Side-chain replacements in a minibinder against an HxlR-type domain

The binder covered a largely helical surface of an HTH hxlR-type domain-containing protein, where methionine, leucine, isoleucine and aromatic side chains lay among charged and polar groups. All structures and binding effects described here were computed, and none of the binders was made or assayed.

Target sequence: MGDRWKMLIVRDLLERTMRFGELQRSVGHISQKVLTQHLRALEESGLVHREVYAEVPPRVEYSLTELGRTLKPIHDTMAAWGNLYKKEISKA

Starting binder, 85 residues: SRIERAVEIIAEIVEARAAEFGDGYKEFLKAALRAVRRSLMRARGRSEEGEEEFARRIASLSDEEILRLFRRYIRALLEILERAR

In silico complex, binder last:
């Protein structure tokens, strides 16, 4: 089974910039340690940007970079294709 | 390299999504490949013409051949975007 965690993180970040807690709740059933590991890998690859705003307490946000947004047309294809596939199997 | 890691992650994401479609695995991979080709052509400033011909050309490819072509197109796209930064 492929790595579902990165898939779900990117799906959520395609919709909007999110804080760590928002991502953890949206992805669901992921530990803080595992989410941190995936976000680090995505950041190191250049697909995700981590921004720290100097506030008290500091605010940390995650967003897709321009490179990360290359997943958008693929994501859109996935959504459209998934809808067609569901429609076809429901006719049976 | 950074681009190589990005290509690997993108391919993993696409494979994980394709697995959710079961019998539709190959057709999803072909759809993803067509989507990435459109993005690459747009990034090169070229027409998206020939989508139906491209779809016919890839219709007989194996899963492995589709994924290899997908990685090649994604890498080309990312390299263009890196140079434009």
């Amino acid at each position: 089974m492929g790595d579902r965690w990165k898939m779900l993180i990117v799906r959520d970040l395609l919709e909007r910039t999110m804080r760590f807690g928002e991502l953890q709740r949206s992805v669901g059933h992921i530990s803080q340690k595992v989410l941190t590991q995936h976000l680090r890998a995505l950041e190191e690859s250049g697909l995700v940007h981590r921004e720290v705003y100097a506030e008290v307490p500091p605010r940390v946000e995650y967003s897709l970079t321009e490179l990360g947004r290359t997943l958008k047309p693929i994501h859109d294809t996935m959504a459209a294709w998934g809808n067609l596939y569901k429609k076809e199997i429901s006719k049976a | 390299s950074r681009i190589e890691r990005a290509v690997e992650i993108i391919a993993e994401i696409v494979e994980a999504r394709a697995a959710e479609f079961g019998d539709g695995y190959k057709e999803f991979l072909k759809a993803a490949l067509r989507a990435v080709r459109r993005s690459l052509m747009r990034a090169r400033g070229r027409s998206e013409e020939g989508e139906e011909e491209f779809a016919r050309r890839i219709a007989s490819l194996s899963d492995e051949e589709i994924l290899r072509l997908f990685r090649r197109y994604i890498r080309a796209l990312l390299e263009i975007l890196e140079r434009a930064r």

At the outset, binder helix 1 ran from target S45 and L47 past M7 to Y85. Helix 2 met the target between I74 and W81, and helix 4 rested on target L67, T70 and I74. Below, residues belong to the binder unless assigned to the target.

In trial 1, D23P+L78F was predicted to be strongly affinity-enhancing relative to the start, and became the current lead. Loop residue 23 still only grazed target Y85, while F78 in helix 4 covered target L67 and T70, as leucine had. Proline may have stiffened the loop, or the ring may have fitted better, but the similar contacts did not explain so large a gain.

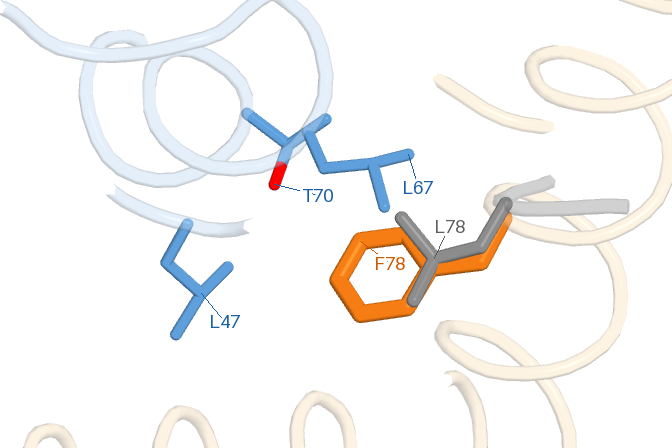
L78F beside target L47, L67 and T70, with the old side chain gray, the new one orange and target residues blue. Throughout, dashed lines are the polar contacts of just the one model drawn; the description keeps to bonds found in a majority of the models.

Trial 2, R2Q+L81H, was expected to bind far more weakly than the current lead and was discarded. Q2 in helix 1 added a hydrogen bond to the backbone of target E44. In helix 4, however, H81 left target E66 and L67 for T70, and I13, F70 and L77 lost packing. Removing a nonpolar leucine plausibly unsettled this part of the interface.

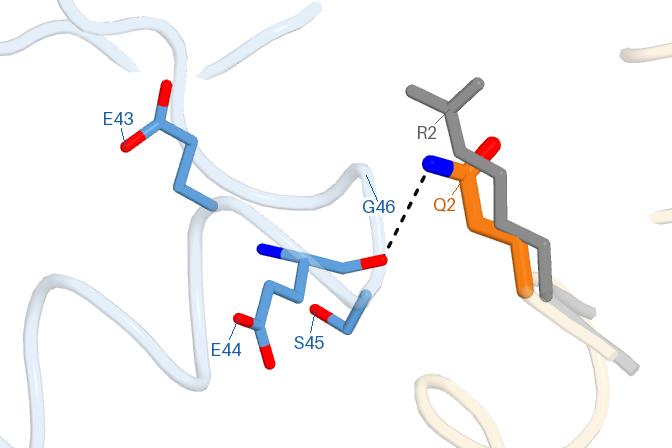
R2Q near target E44, S45 and G46.

With E12D+F78W in trial 3, the modelled hold on the target loosened greatly, and neither replacement was kept. The shorter acid at position 12 in helix 1 remained near the like charge of target D3. W78 retained target L67 but lost T70, suggesting that the indole was too bulky, although the effect of D12 could not be separated.

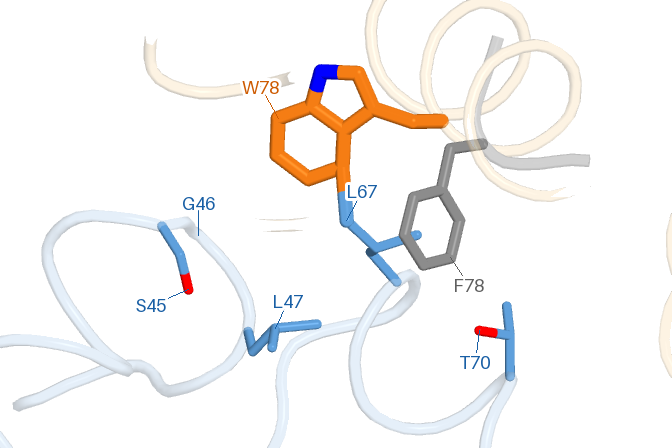
F78W with target L47, L67 and T70.

The R17M+F21M change in trial 4 seemed to help predicted binding and was carried forward. Both positions lay in helix 1. M17 kept the arginine's contacts with target M7 and M78 and added H75, while residue 21 moved from target G82 and Y85 to M78 and W81. Flexible, uncharged chains may have suited this methionine-rich patch, and removing a positive charge near target R11 may also have mattered.

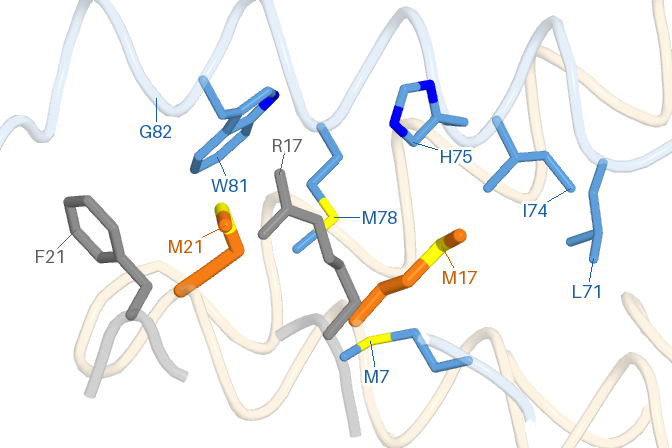
R17M+F21M among target M7, H75, M78, W81 and G82.

For trial 5, I9T+E27Q+I74Y, the prediction was essentially no change in affinity, and the current lead stood. T9 in helix 1 still touched target K6 and L47, and Q27 in helix 2 still met target W81. In helix 4, Y74 turned a marginal contact with target T70 into hydrogen bonds and reached target I74. Packing lost by R2 and A6 may have offset these additions.

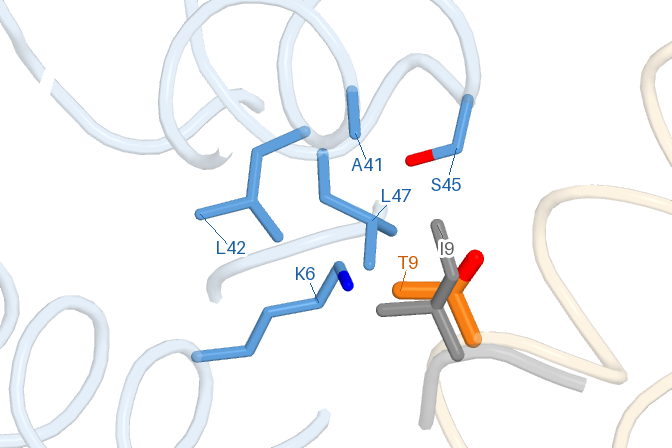
I9T beside target K6 and L47.

For I9W+E82I in trial 6, the computed strength of binding shrank sharply, and the pair was rejected. I9 had lain against target K6 and L47, and E82 in helix 4 against target L67. The variant could not be placed reliably on the target, so crowding by tryptophan at position 9 remained a conjecture.

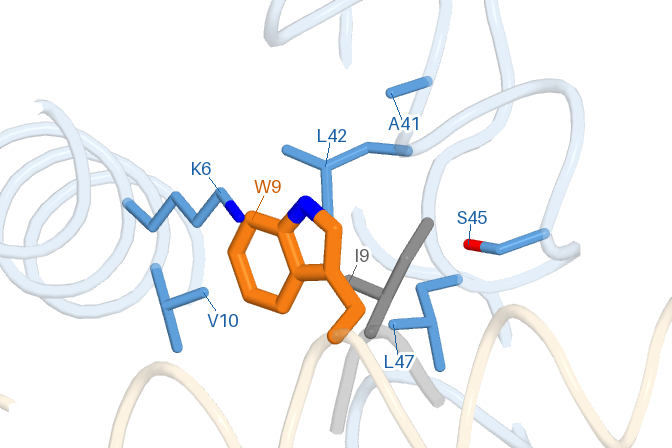
I9W with target K6, V10, L42 and L47.

Trial 7, E27Q+F28A+A31V, was classed as affinity-enhancing in the prediction and became the current lead. Within helix 2, Q27 stayed on target W81, and A28 kept that contact while giving up target T77 and M78. V31 covered all three target residues, where alanine had scarcely reached the surface. Elsewhere, E20 gained a salt bridge to target R11. Shifting nonpolar bulk one turn along the helix probably improved the fit, though no replacement was tested alone.

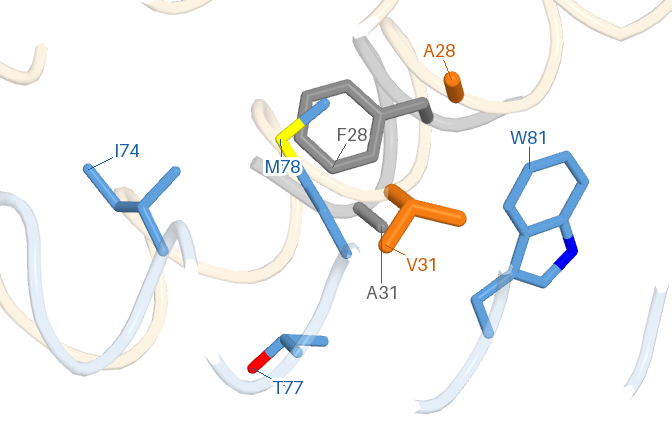
F28A+A31V facing target T77, M78 and W81.

Much weaker binding was expected of F70Y+R85A in trial 8, which was set aside. F70 in helix 4 had rested on target I74, whereas tyrosine only brushed target L71, and the binder shifted position. The terminal residue 85 lost merely a faint contact with target E66. A hydroxyl poorly accommodated in nonpolar surroundings was therefore the likelier cause.

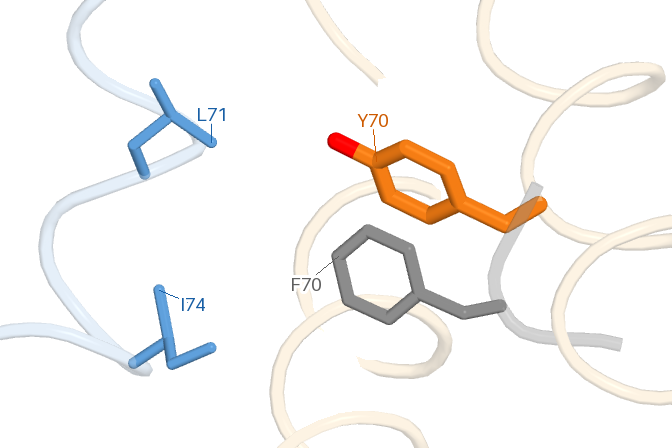
F70Y near target L71 and I74.

With E20R+P23I+A28V in trial 9, the predicted hold slackened markedly, and the current lead remained. R20 in helix 1 kept target M7 but forfeited the salt bridge to target R11. I23 pressed more closely on target Y85, and V28 moved from target W81 to M78. Charge reversal, a looser loop or crowding beside V31 could each have contributed.

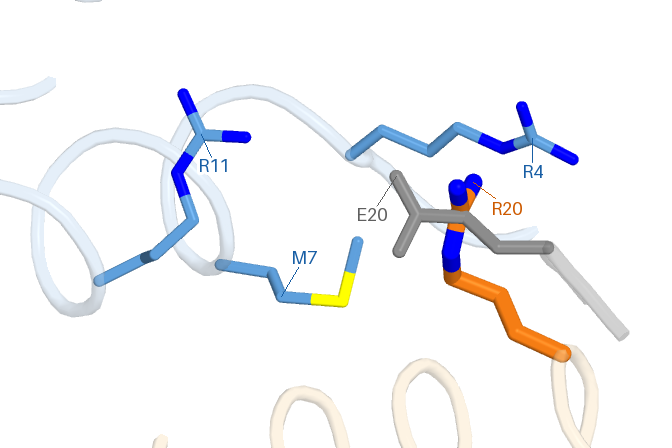
E20R with target R4, M7 and R11.

In trial 10, E15R+L77Y+F78L appeared to do little to computed binding and was not retained. Residue 15 in helix 1 lost its slight touch on target G2. In helix 4, Y77 kept target T70, and L78 kept target L67 and T70. Leucine thus served at position 78 in this setting, which cautioned against crediting the first trial's gain to phenylalanine alone.

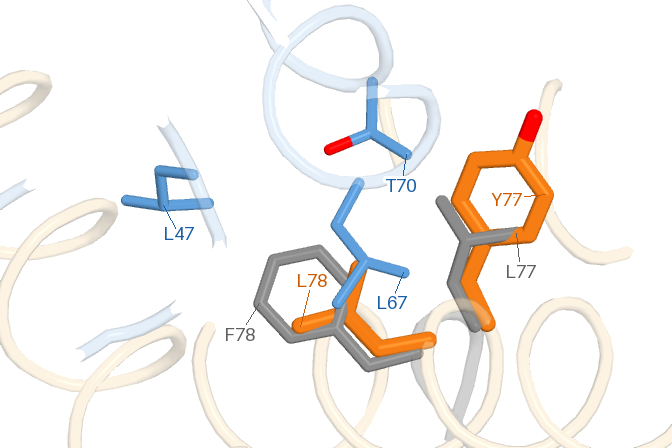
L77Y+F78L beside target L47, L67 and T70.

The predicted outcome of trial 11, E12K+E20L, was about the same affinity, leaving the current lead in place. K12 removed the like-charge pairing with target D3 but lost a backbone hydrogen bond to it. L20 stayed on target M7 without bridging to target R11. Either these effects cancelled or the polar contacts contributed little.

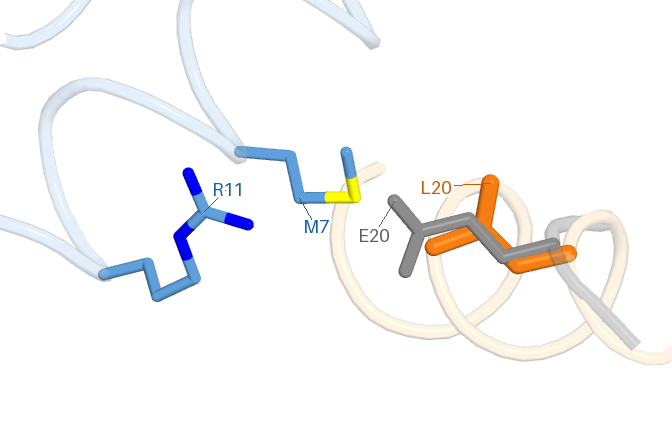
E20L next to target M7 and R11.

For A6L+A16V+E82R in trial 12, modelled binding strength fell, and the variant was dropped. In helix 1, L6 exchanged target S45 for L67 while keeping L47, and V16 added target R4 to G2 and M7. R82 lost a marginal contact with target L67. Because I9 came away from target K6 and L47, the larger side chains may have propped the helix off the surface.

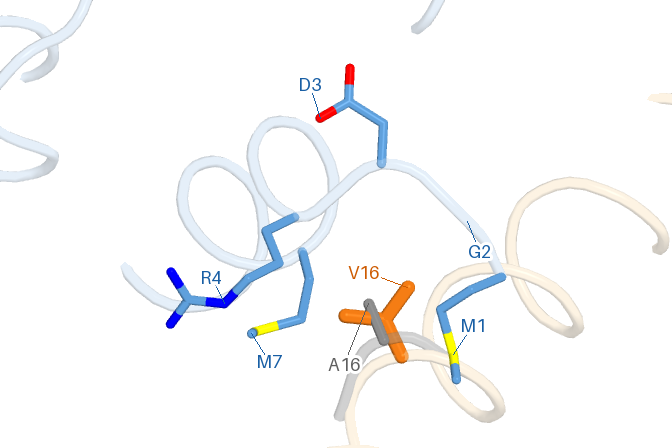
A16V near target G2, R4 and M7.

Trial 13, R2K+I10E, was predicted to be affinity-preserving and was not adopted. K2 kept target S45 but lost the hydrogen bond to target E44. In helix 1, E10 left target L47 for L71 and hydrogen-bonded to target T70, which perhaps compensated for placing an acid among nonpolar groups.

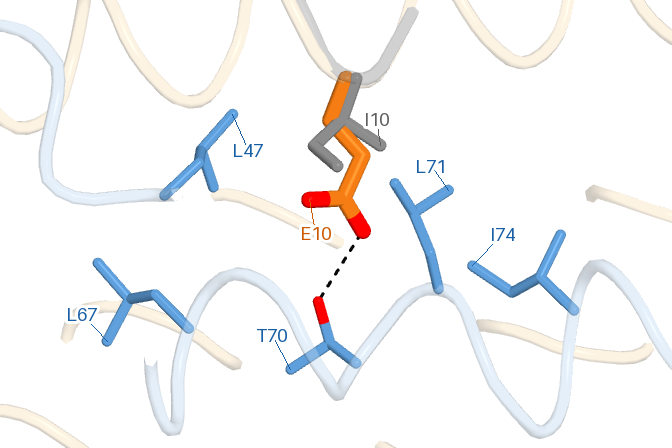
I10E among target L47, T70 and L71.

In trial 14, M17V+L69E+F78H was expected to bind about as tightly as the current lead, which was retained. V17 kept target M7 and M78 but not H75, and position 69 in helix 4 stayed off the interface. H78 preserved packing on target L67 and T70 and hydrogen-bonded to both. A polar ring of modest size thus appeared acceptable there.

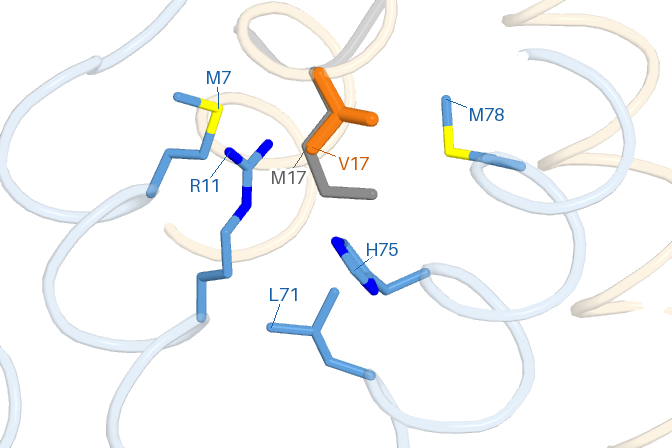
M17V with target M7, H75 and M78.

With M17D+R68E in trial 15, the computed hold was essentially unchanged, and the pair was not kept. D17 lost target H75, stayed against target M7 and M78, and formed a salt bridge with target R11. Residue 68 in helix 4 made no lasting contact in either form. Tolerance of both valine and aspartate suggested that the gain in trial 4 owed more to losing R17, or to F21M, than to M17 itself.

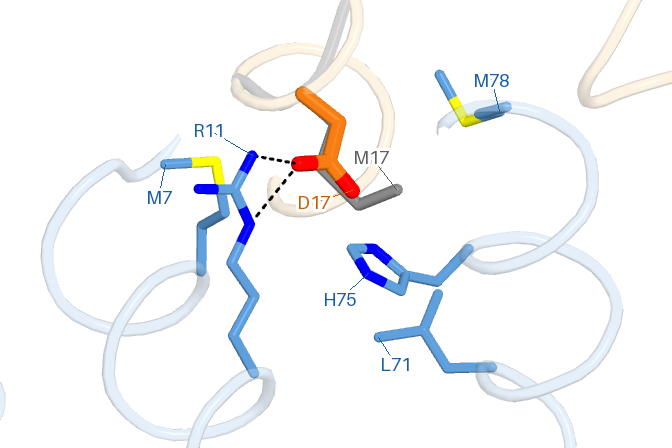
M17D beside target M7, R11 and M78.

The R2Y+I10V change in trial 16 seemed neutral for predicted binding and went no further. Y2 lay on target S45 without the hydrogen bond to target E44, again implying that this bond was dispensable. The smaller V10 kept target L47 and added L71, preserving a nonpolar contact.

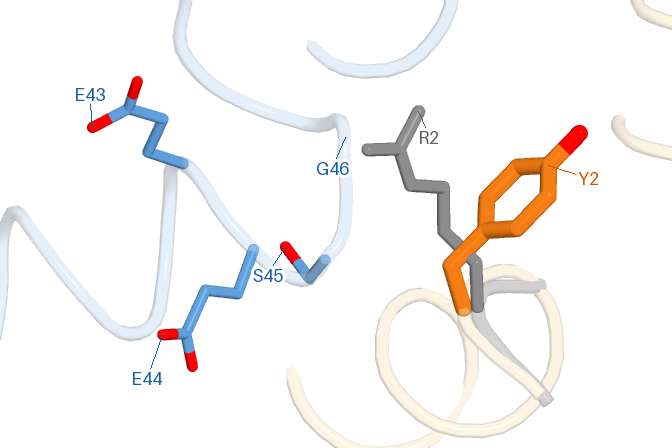
R2Y near target E44, S45 and G46.

For trial 17, E20R+Q27R, no appreciable change in affinity was predicted, and the current lead stood. R20 traded its salt bridge for proximity to the like charges of target R4 and R11, while R27 kept target W81 and reached Y85. Unless R27 masked a penalty, the loss in trial 9 more probably arose from P23I or A28V.

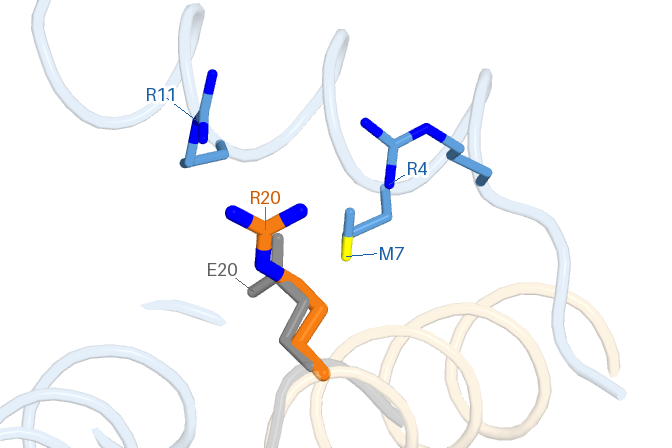
E20R facing target R4, M7 and R11.

For V36A+A76R in trial 18, the modelled strength of binding persisted, and neither replacement was taken up. Shortening residue 36 in helix 2 nearly removed its contact with target I74, and residue 76 in helix 4 remained clear of the target. V36 apparently mattered little, perhaps because A35 and F70 also covered that isoleucine.

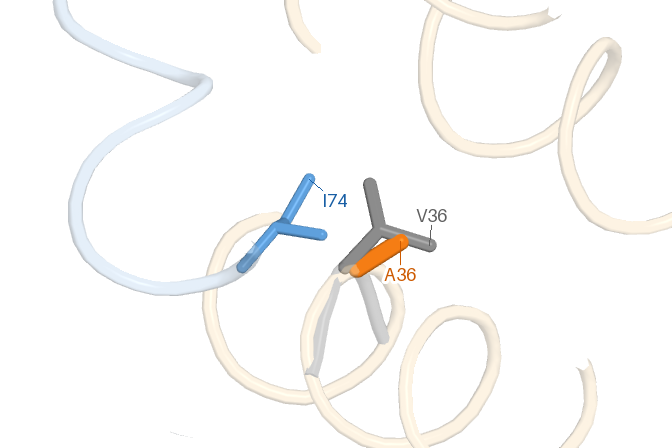
V36A opposite target I74.

Trial 19, R2H+I10F+F78I, was predicted to be affinity-lowering and was rejected. H2 only skimmed target E44, S45 and G46, and I78 lost target T70. F10 spread from target L47 onto L67, L71 and I74, but A6 lost its packing and E12 its backbone hydrogen bond. The ring may have gained its contacts by displacing helix 1, although the other replacements could share responsibility.

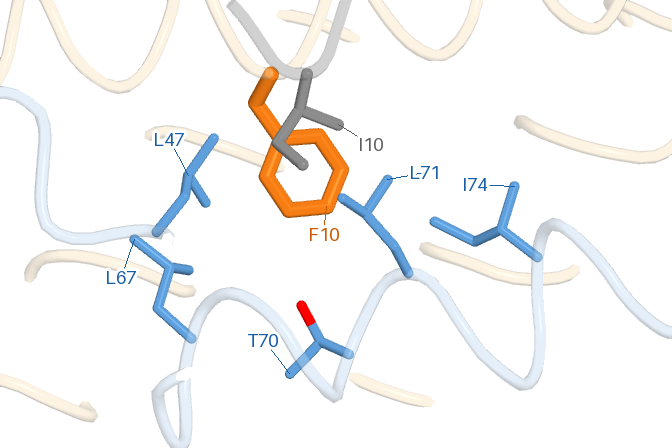
I10F among target L47, L67, L71 and I74.

The best design overall was that of trial 7, which carried R17M+F21M+D23P+E27Q+F28A+A31V+L78F. It had a confidently modelled interface and was predicted to bind far better than the start.

Final sequence: SRIERAVEIIAEIVEAMAAEMGPGYKQALKVALRAVRRSLMRARGRSEEGEEEFARRIASLSDEEILRLFRRYIRALFEILERAR

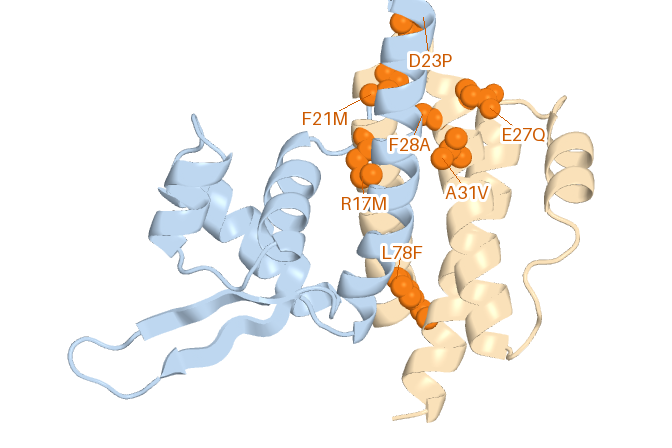
The final complex, with the target pale blue, the binder pale orange and side chains that differ from the start shown as orange spheres.

Taken together, the predictions favored mostly nonpolar side chains of moderate size across the interface. In helix 1, I9 and I13 covered target K6, V10, L47 and L71, and M17 and M21 met target M7, M78 and W81. Proline at 23 and a small residue at 28, paired with valine at 31 over target T77, M78 and W81, belonged to the favored combinations. In helix 4, the preference was for phenylalanine at 70 against target I74, leucine at 81 against target L67, and a residue at 78 that reached both target L67 and T70, as phenylalanine, leucine and histidine did. Positions 2, 10, 17 and 20 accepted varied chemistry, and added hydrogen bonds or salt bridges brought no consistent benefit. The predictions disfavored combinations with extra bulk at 6, 9, 10 or 16, isoleucine at 23 with valine at 28, tryptophan or isoleucine at 78, or more polar groups at 70 and 81. Because every trial combined replacements, these assignments to single positions remained inferences.